Designing a nanobody against a type 11 methyltransferase

The target is methyltransferase type 11 from Eubacteriales, possibly a single domain of it: MEDVISQGAKVLKPKGRFYMVHRPFRLAEIMSLMVKYRIEPKRMRLVYPYVQKEPNMVLIEGLRGGNSRMTVEKPLIVYKQPGVYTEEILEIYGQERKK

The starting nanobody, numbered sequentially like the target, is: QVQLVESGGGLVQAGGSLRLSCAASGSIIFPLMQGWYRQAPGKQRELVATIPIFGETSYADSVKGRFTISRDNAKNTVYLQMNSLKPEDTAVYYCRHILQLILGYEYYWGQGTQVTVSS

A model of the two together, with the target as the first chain:
């Protein structure tokens, strides 16, 4: 974990953006390491398999040299019910067929 | 910025096999769906195979049982194993990624690799 964030910080341009995807159970560690290496966490989005379940992924955007203030975006919910995608996922996947 | 580079195309006799590779480079990303498309001369680009992050792989009916899509996350590479090739499989093959950003989605195409199947 630390090596990935440390190396990311070394290659970022001033005000460069850093993106990471991970399991949510390491979120506190990820945020702490980003701040340690001066990549300010700016936005995050949690990914849920179902609205009633724990999230299984977190998307994080950081800004090198950014000011403190983080936005937690609306969740990405994958399924309405088993085997049935939400409208957001259907729109993403459906664009494949129209192109 | 993500770049997709296909490789593994070429000329092969009917009944033969090829393995296509699609290597991705660039920023760390969340691949919602990765896949392969093909375009034969004079035809529209068509979906061949998909490997979504959620759900199961899928295949066009014309390639089921002959083609297999797979992914190596450590190498950021998606593969298409093509067996029992037929002349109608002749096309330019393109890989495609749909990547989730925090706000929205990005769609990337490779430049394509030619597959030619001779009888």
């Amino acid at each position: 974990m630390e090596d990935v964030i440390s190396q990311g910080a070394k290659v970022l341009k001033p005000k460069g953006r850093f993106y990471m995807v991970h399991r949510p159970f390491r979120l506190a560690e990820i945020m702490s390491l980003m701040v340690k290496y001066r990549i300010e966490p700016k936005r995050m989005r949690l990914v849920y398999p179902y609205v009633q379940k724990e999230p299984n992924m977190v998307l994080i955007e950081g800004l090198r040299g950014g000011n403190s203030r983080m936005t937690v975006e609306k969740p990405l919910i994958v399924y309405k019910q088993p085997g049935v995608y939400t409208e957001e996922i259907l729109e993403i996947y459906g664009q494949e067929r129209k192109k | 910025q993500v770049q997709l580079v296909e490789s593994g195309g070429g000329l092969v006799q009917a009944g033969g096999s090829l393995r296509l590779s699609c290597a991705a480079s660039g920023s760390i990303i969340f691949p919602l769906m990765q896949g392969w498309y093909r375009q034969a001369p004079g035809k529209q680009r068509e979906l061949v195979a998909t490997i979504p992050i959620f759900g199961e792989t899928s295949y066009a009916d014309s390639v089921k049982g002959r083609f297999t899509i797979s992914r190596d996350n450590a190498k950021n590479t998606v593969y298409l194993q093509m067996n029992s090739l037929k002349p109608e499989d002749t096309a330019v093959y393109y890989c495609r990624h749909i990547l989730q950003l925090i706000l929205g989605y990005e769609y990337y195409w490779g430049q394509g690799t030619q597959v030619t199947v001779s009888s």

All structures and binding outcomes here are computed predictions, and none has been measured.

The first round makes I28→T + F54→L + L103→Y in the binder. I28 grazes target Y19 and V21, F54 rests on target V47 and V78 with a backbone hydrogen bond to Y85, and L103 lies against target R43 and E73. Would the binder be predicted to bind better or worse? Worse, apparently. The variant cannot be placed reliably on the target, so no contacts explain the loss, and the starting design remains the incumbent, the best so far.

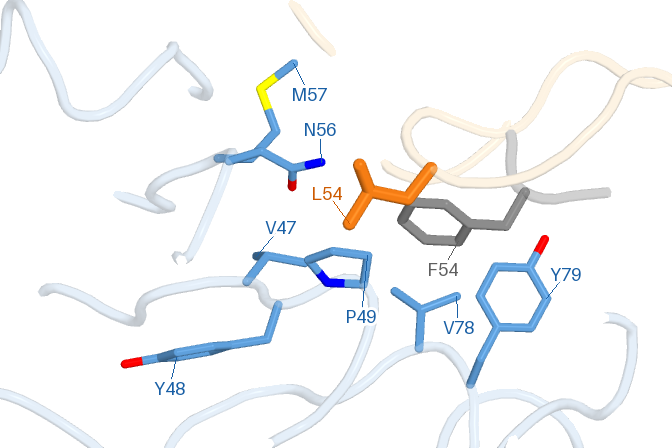
F54→L near target V47, P49 and V78, with the old side chain gray, the new one orange and target residues blue. The close-ups each come from a single predicted structure, whose polar contacts are dashed; a bond that most other predictions lack is treated as absent in the text.

Next comes F54→R + I98→F + Y107→R. Besides F54, this alters two CDR3 residues facing a target helix: I98 leans on its I92 and E96, and Y107 hydrogen-bonds to its Q95. Is this variant expected to bind worse? Yes, worse, again with no trustworthy pose. A charge beside the target's valines could be costly, but no single change can be blamed.

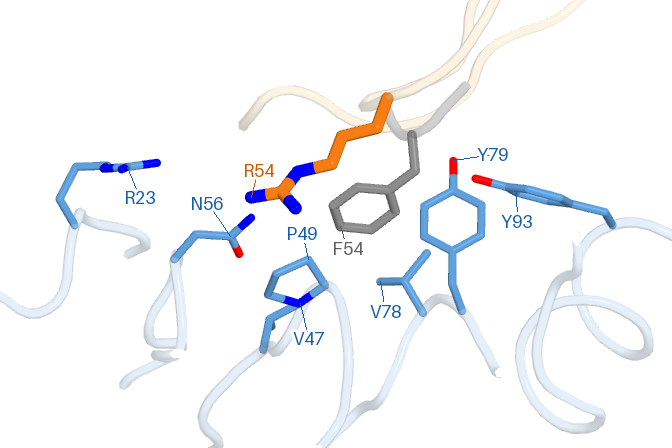
F54→R, laid onto the earlier design's pose, near target V47, V78 and Y79.

Binder I28 has only its faint contacts in CDR1, while P52 in CDR2 sits against target Y93. If I28→G + P52→R were made, would predicted binding suffer? No, it would improve greatly, and both changes enter the incumbent. R52 keeps the contact with Y93, and G28 skims target Y19, M20 and V21. CDR2 resettles: I53 gains target V78 and a backbone hydrogen bond to Y93, while F54 trades V47 for P49. Removing proline may free the loop, and arginine suits an aromatic neighbor, though the glycine may also contribute.

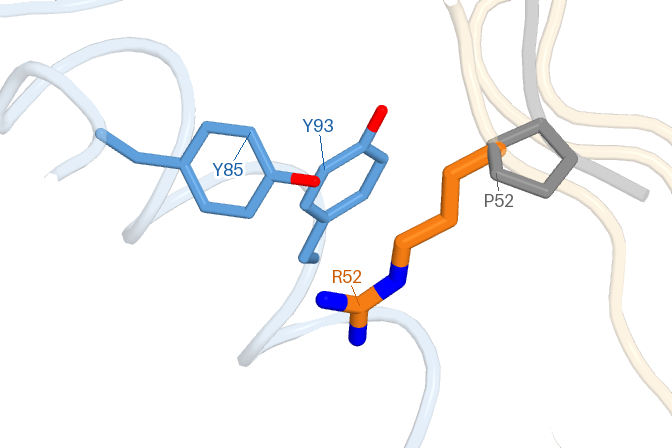
P52→R beside target Y85 and Y93.

L101, in CDR3, only brushes target L59. Would you class L101→F as enhancing, reducing or neutral for predicted affinity? Enhancing, and F101 is carried forward. The ring still hardly meets L59, so direct contact does not explain the gain. Elsewhere, binder R96 gains a salt bridge to target E96 and binder I98 reaches target Y93, although some other contacts lapse. The effect may come through the shape of the loop.

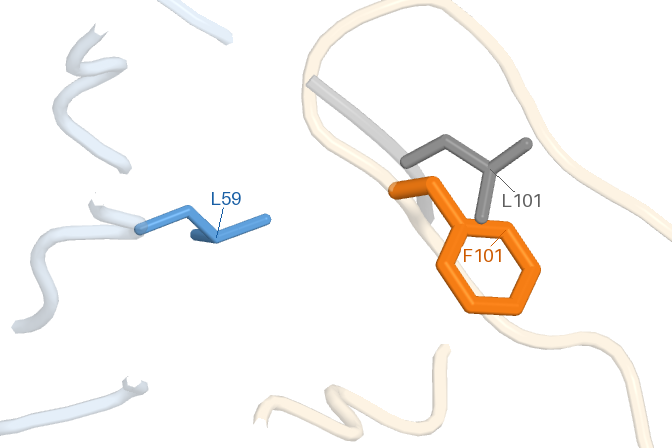
L101→F beside target L59.

Binder L103 lies against the charged target residues R43 and E73. Would modelled binding be better or worse after L103→F? Neither, it should be similar, and the incumbent keeps its leucine. The ring meets target Y19 instead, perhaps exchanging one modest contact for another.

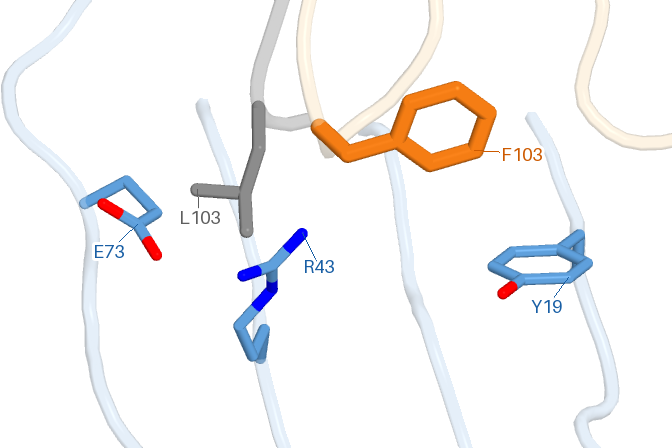
L103→F among target Y19, R43 and E73.

The next round is R52→H + I53→M + L103→A. In the binder, R52 rests on target Y93, I53 on V78, and L103 on R43 and E73. Is this variant predicted to bind worse? Yes, worse, so it is dropped. H52 keeps Y93 and hydrogen-bonds to it, and M53 keeps V78, but A103 scarcely reaches R43. Shortening position 103 is the most visible loss, though the CDR2 changes may share the blame.

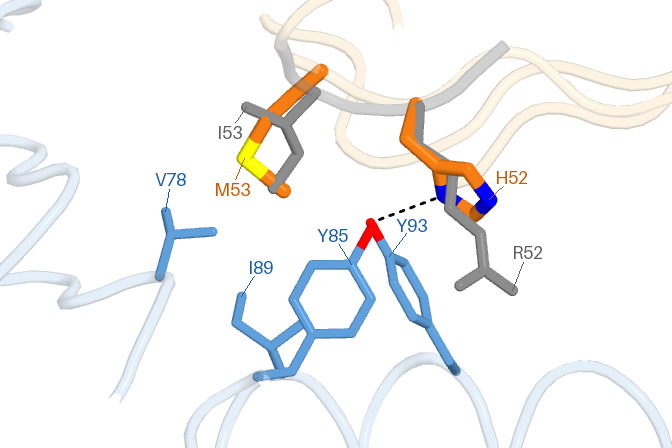
R52→H + I53→M near target V78, Y85 and Y93.

Binder R96 forms a salt bridge with target E96 and hydrogen-bonds to the target backbone at E96 and K99, while binder R52 lies on target Y93. If R52→G + R96→Y were made, would computed binding suffer? Yes, severely. G52 all but loses Y93, and Y96 touches E96 without the salt bridge or backbone bonds. The helix probably favors both the reach of one arginine and the charge of the other, and the incumbent keeps them.

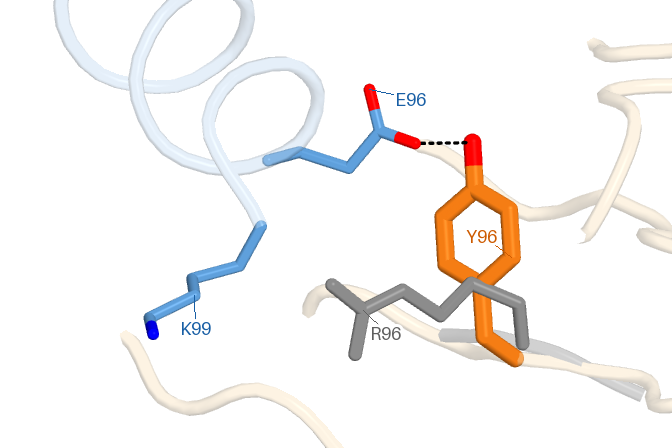
R96→Y beside target E96 and K99.

Now consider Q100→L + I102→V + Y107→R, all in CDR3. Q100 touches target L76, and I102 covers target R43, L59, I60 and E61. Y107 lies along target Q95, E96 and K99 and hydrogen-bonds to the backbone of I92. Is the predicted effect on affinity enhancing, reducing or neutral? Enhancing, and all three join the incumbent. L100 spans target L59 and L76, a natural setting for a greasy side chain. V102 gives up E61 but adds M44 and E73. R107 keeps the backbone bond, hydrogen-bonds to Q95 and forms a salt bridge with E96. The credit cannot be divided, and Y107→R also appeared in the losing second round, so its companions matter.

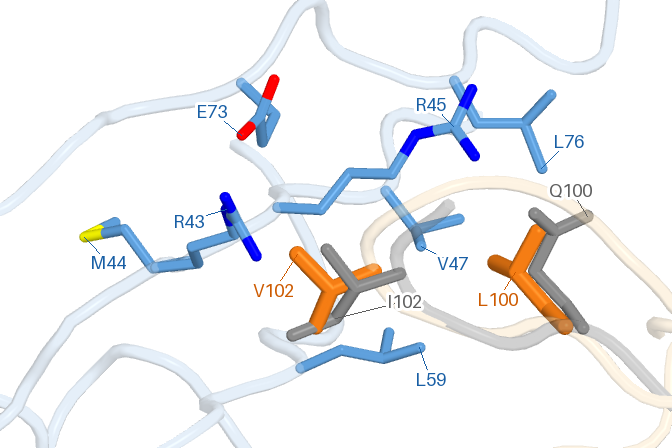
I102→V + Q100→L near target R43, M44, L59, E73 and L76.

Binder I29 just grazes target V21, and L100 sits between target L59 and L76. Would the binder be expected to bind better or worse after I29→S + L100→W? Much worse, apparently, and the incumbent stands. S29 remains marginal, while W100 keeps both leucines and adds target R45. Binder L103 loses target E73. Tryptophan may be too bulky here, or I29 may have been supporting its own loop.

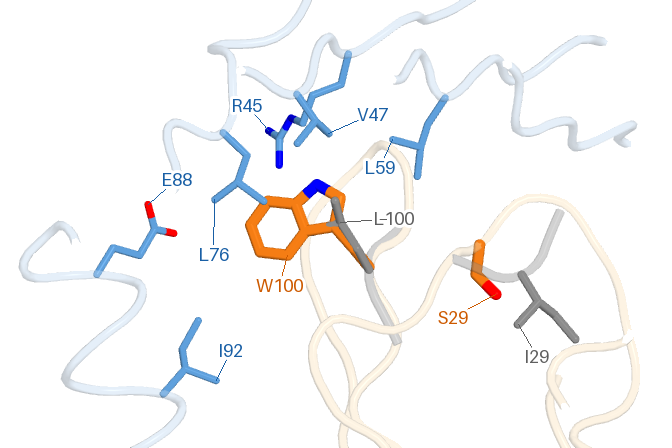
L100→W + I29→S, with target R45, L59 and L76 drawn.

Take R52→M + I53→W + L100→Y. Binder R52 now touches target Y85 and Y93, I53 meets V78 and bonds through its backbone to Y93, and L100 holds the two target leucines. Is this variant going to bind worse in the prediction? Yes, far worse. The pose shifts, M52 nearly lets go of Y93, and W53 moves to target V21 and M57. Y100 adds target I92, but binder L32 loses its backbone bond to Y93. The larger rings plausibly force a poorer fit.

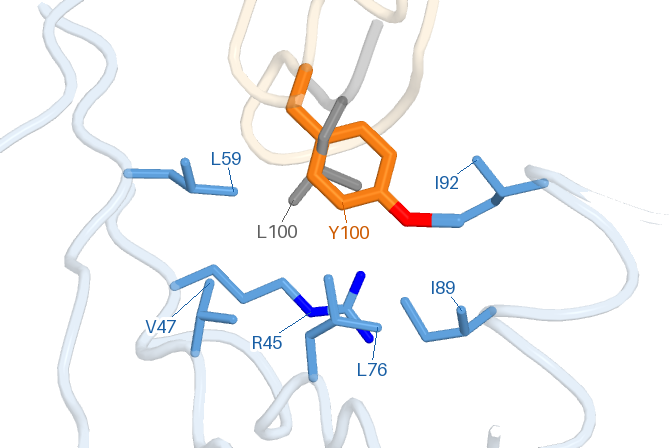
L100→Y near target L59, L76 and I92.

In CDR1, S27 brushes target Y19, and F30 spreads across V21, V47, M57 and L59 on the target's strands. If S27→A + F30→P were made, would predicted binding suffer? Yes, badly, and neither change is kept. A27 makes no lasting contact, and P30 reaches only V21. Since S27 offered so little, uncovering this hydrophobic patch is the likelier cause, and proline may also distort the loop.

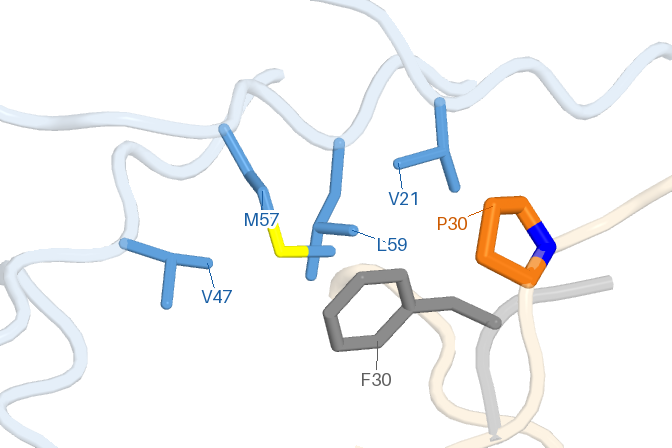
F30→P against target V21, V47, M57 and L59.

G28→D + F30→N + M33→F also lies in CDR1, where G28 skims target Y19 to V21, F30 covers the hydrophobic patch and M33 touches target E96. How would you class its predicted effect on affinity: enhancing, reducing or neutral? Strongly reducing. D28 makes no steady contact, and N30 retains only V21. F33 adds target Y93, but the round is lost regardless. A small polar residue is probably a poor cover for the patch, consistent with the previous round.

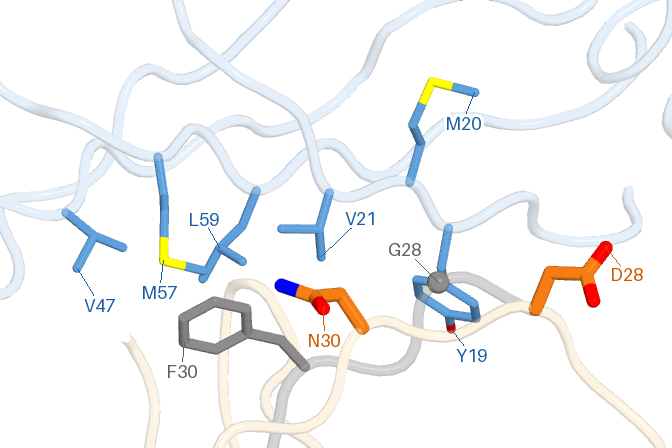
F30→N + G28→D near target Y19, V21, V47, M57 and L59.

Binder L103 still rests on target R43 and E73. Would predicted binding be better or worse after L103→Y alone? Neither, it should be about the same, so leucine stays. Y103 keeps R43 and swaps E73 for Y19. As with phenylalanine, the position seems to accept a ring without rewarding it, which suggests that this change was not the main trouble in the first round.

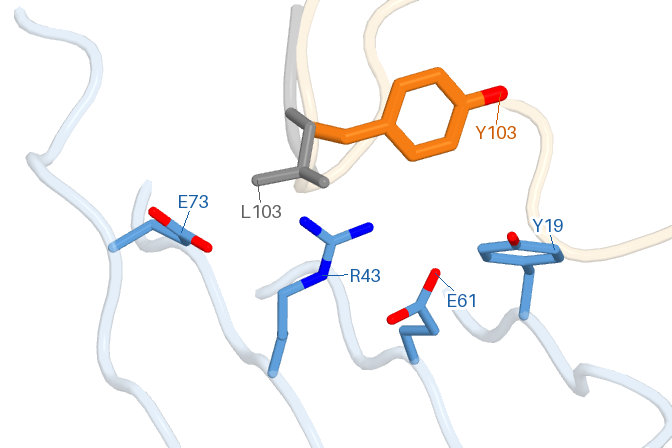
L103→Y among target Y19, R43 and E73.

Then comes F30→Y + L100→K + R107→G. Binder F30 and L100 both lie on hydrophobic target residues, sharing L59, while R107 bonds to target I92, Q95 and E96. Is this variant modelled to bind worse? Yes, far worse, and no dependable pose emerges. Chemistry suggests several possible costs: a hydroxyl on a greasy patch, a charge between leucines and the removal of a salt bridge.

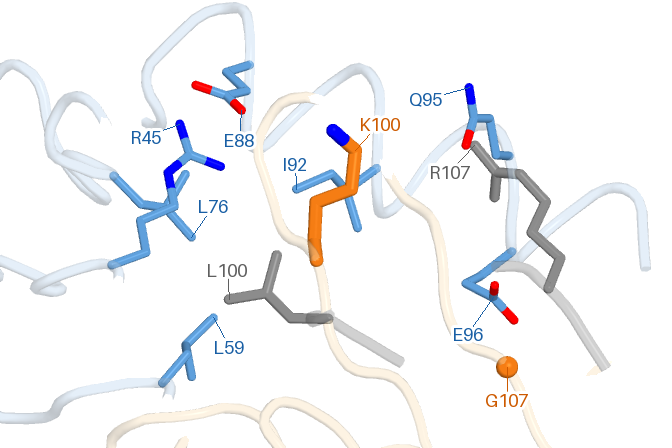
L100→K + R107→G near target L59, L76, I92, Q95 and E96.

Within CDR3, I98 leans on target I92 and E96, F101 brushes target R45 and L59, and V102 contacts target R43, M44, L59, I60 and E73. If I98→L + F101→L + V102→I were made, would binding be expected to suffer? Yes, it would, and the incumbent holds. L98 trades E96 for Y93, L101 makes a backbone hydrogen bond to R45, and I102 adds E61. These contacts do not explain the decline, but the round undoes L101→F, which helped on its own.

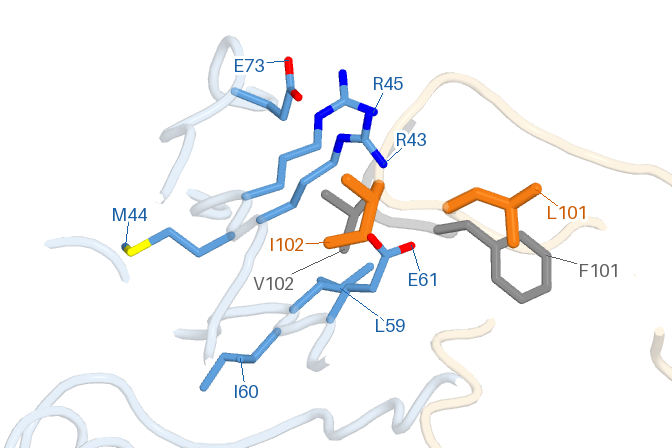
V102→I + F101→L near target R43, R45, L59 and E61.

The following round is R52→L + L100→R + Y105→L. Binder R52 lies on target Y85 and Y93, close to the like charge of R97, while L100 meets target L59 and L76, and Y105 meets target I92. Is this enhancing, reducing or neutral for computed affinity? Strongly reducing. L52 and L105 keep their hydrophobic partners, but R100 loses L76 and approaches target R45. Binder I53 and R107 also lose hydrogen bonds to the helix. Repulsion in a site that suits leucine is a likely contributor.

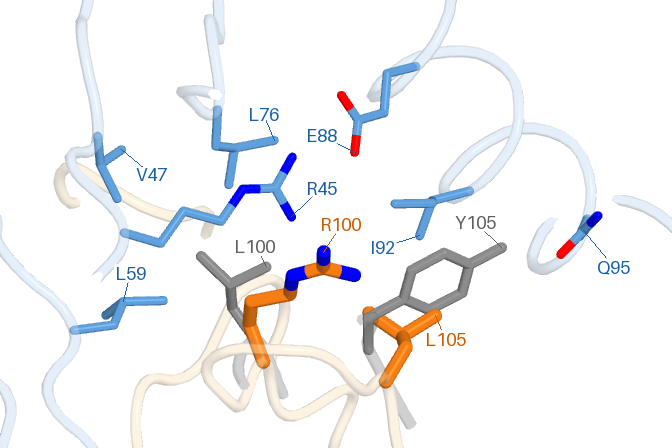
L100→R + Y105→L near target R45, L59, L76 and I92.

Binder G28 skims target Y19 to V21, F30 covers the hydrophobic patch, and F54 rests on target P49, V78 and Y79. Would the binder be predicted to bind better or worse after G28→W + F30→V + F54→L? Worse, apparently. W28 makes fuller contact, with target V4, M20 and V21, and L54 keeps its partners, but V30 no longer reaches V47. Incomplete cover of the patch may again be the cost, though the other changes could contribute.

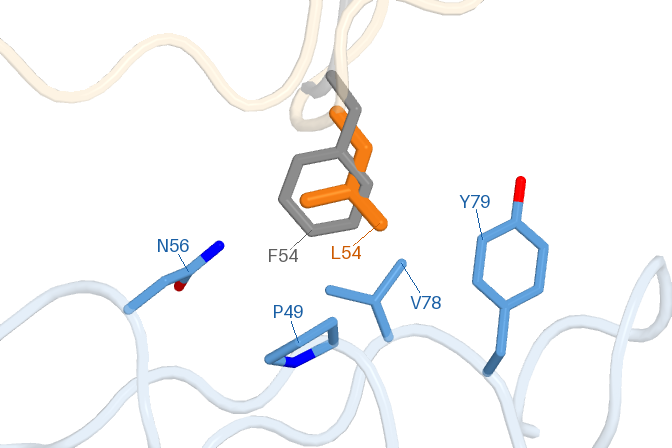
F54→L near target P49, V78 and Y79.

The best design is therefore the incumbent from the eighth round, carrying I28→G + P52→R + Q100→L + L101→F + I102→V + Y107→R. It has a confidently modelled interface and is predicted to bind far better than the start.

Its sequence is: QVQLVESGGGLVQAGGSLRLSCAASGSGIFPLMQGWYRQAPGKQRELVATIRIFGETSYADSVKGRFTISRDNAKNTVYLQMNSLKPEDTAVYYCRHILLFVLGYERYWGQGTQVTVSS

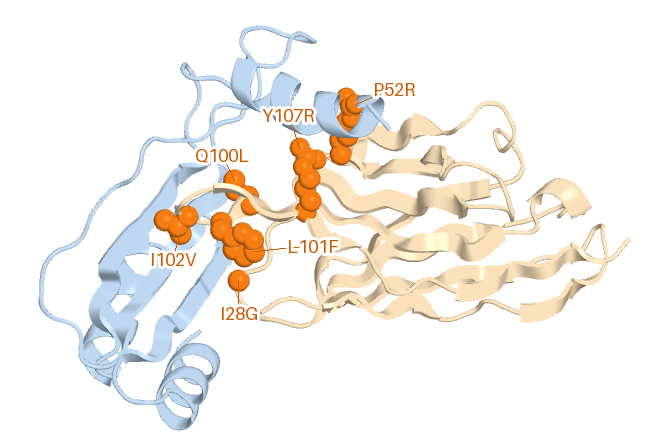
The final complex, with the target pale blue, the binder pale orange and the side chains that differ from the start as orange spheres.

The predictions favor hydrophobic cover for the target's strands and nearby loops: binder F30 over target V21, V47, M57 and L59, binder L100 between target L59 and L76, and a compact V102 beside them. In CDR2, I53 and F54 cover target V78 and its surroundings. On the target helix, the predictions favor binder R52 against Y93, and binder R96 and R107 paired with the acidic E96. Binder L32, I98 and Y105 enclose target I92, and framework Y37 hydrogen-bonds to target E96. Phenylalanine at binder position 101 helps despite little contact, while position 103 accepts leucine, phenylalanine or tyrosine.

The changes to avoid are smaller or more polar residues at binder position 30, large rings or positive charges at 100, and replacements for F54 or the arginines at 52, 96 and 107. These were tested only alongside other changes, so each warning is an inference from the combinations predicted to bind worse.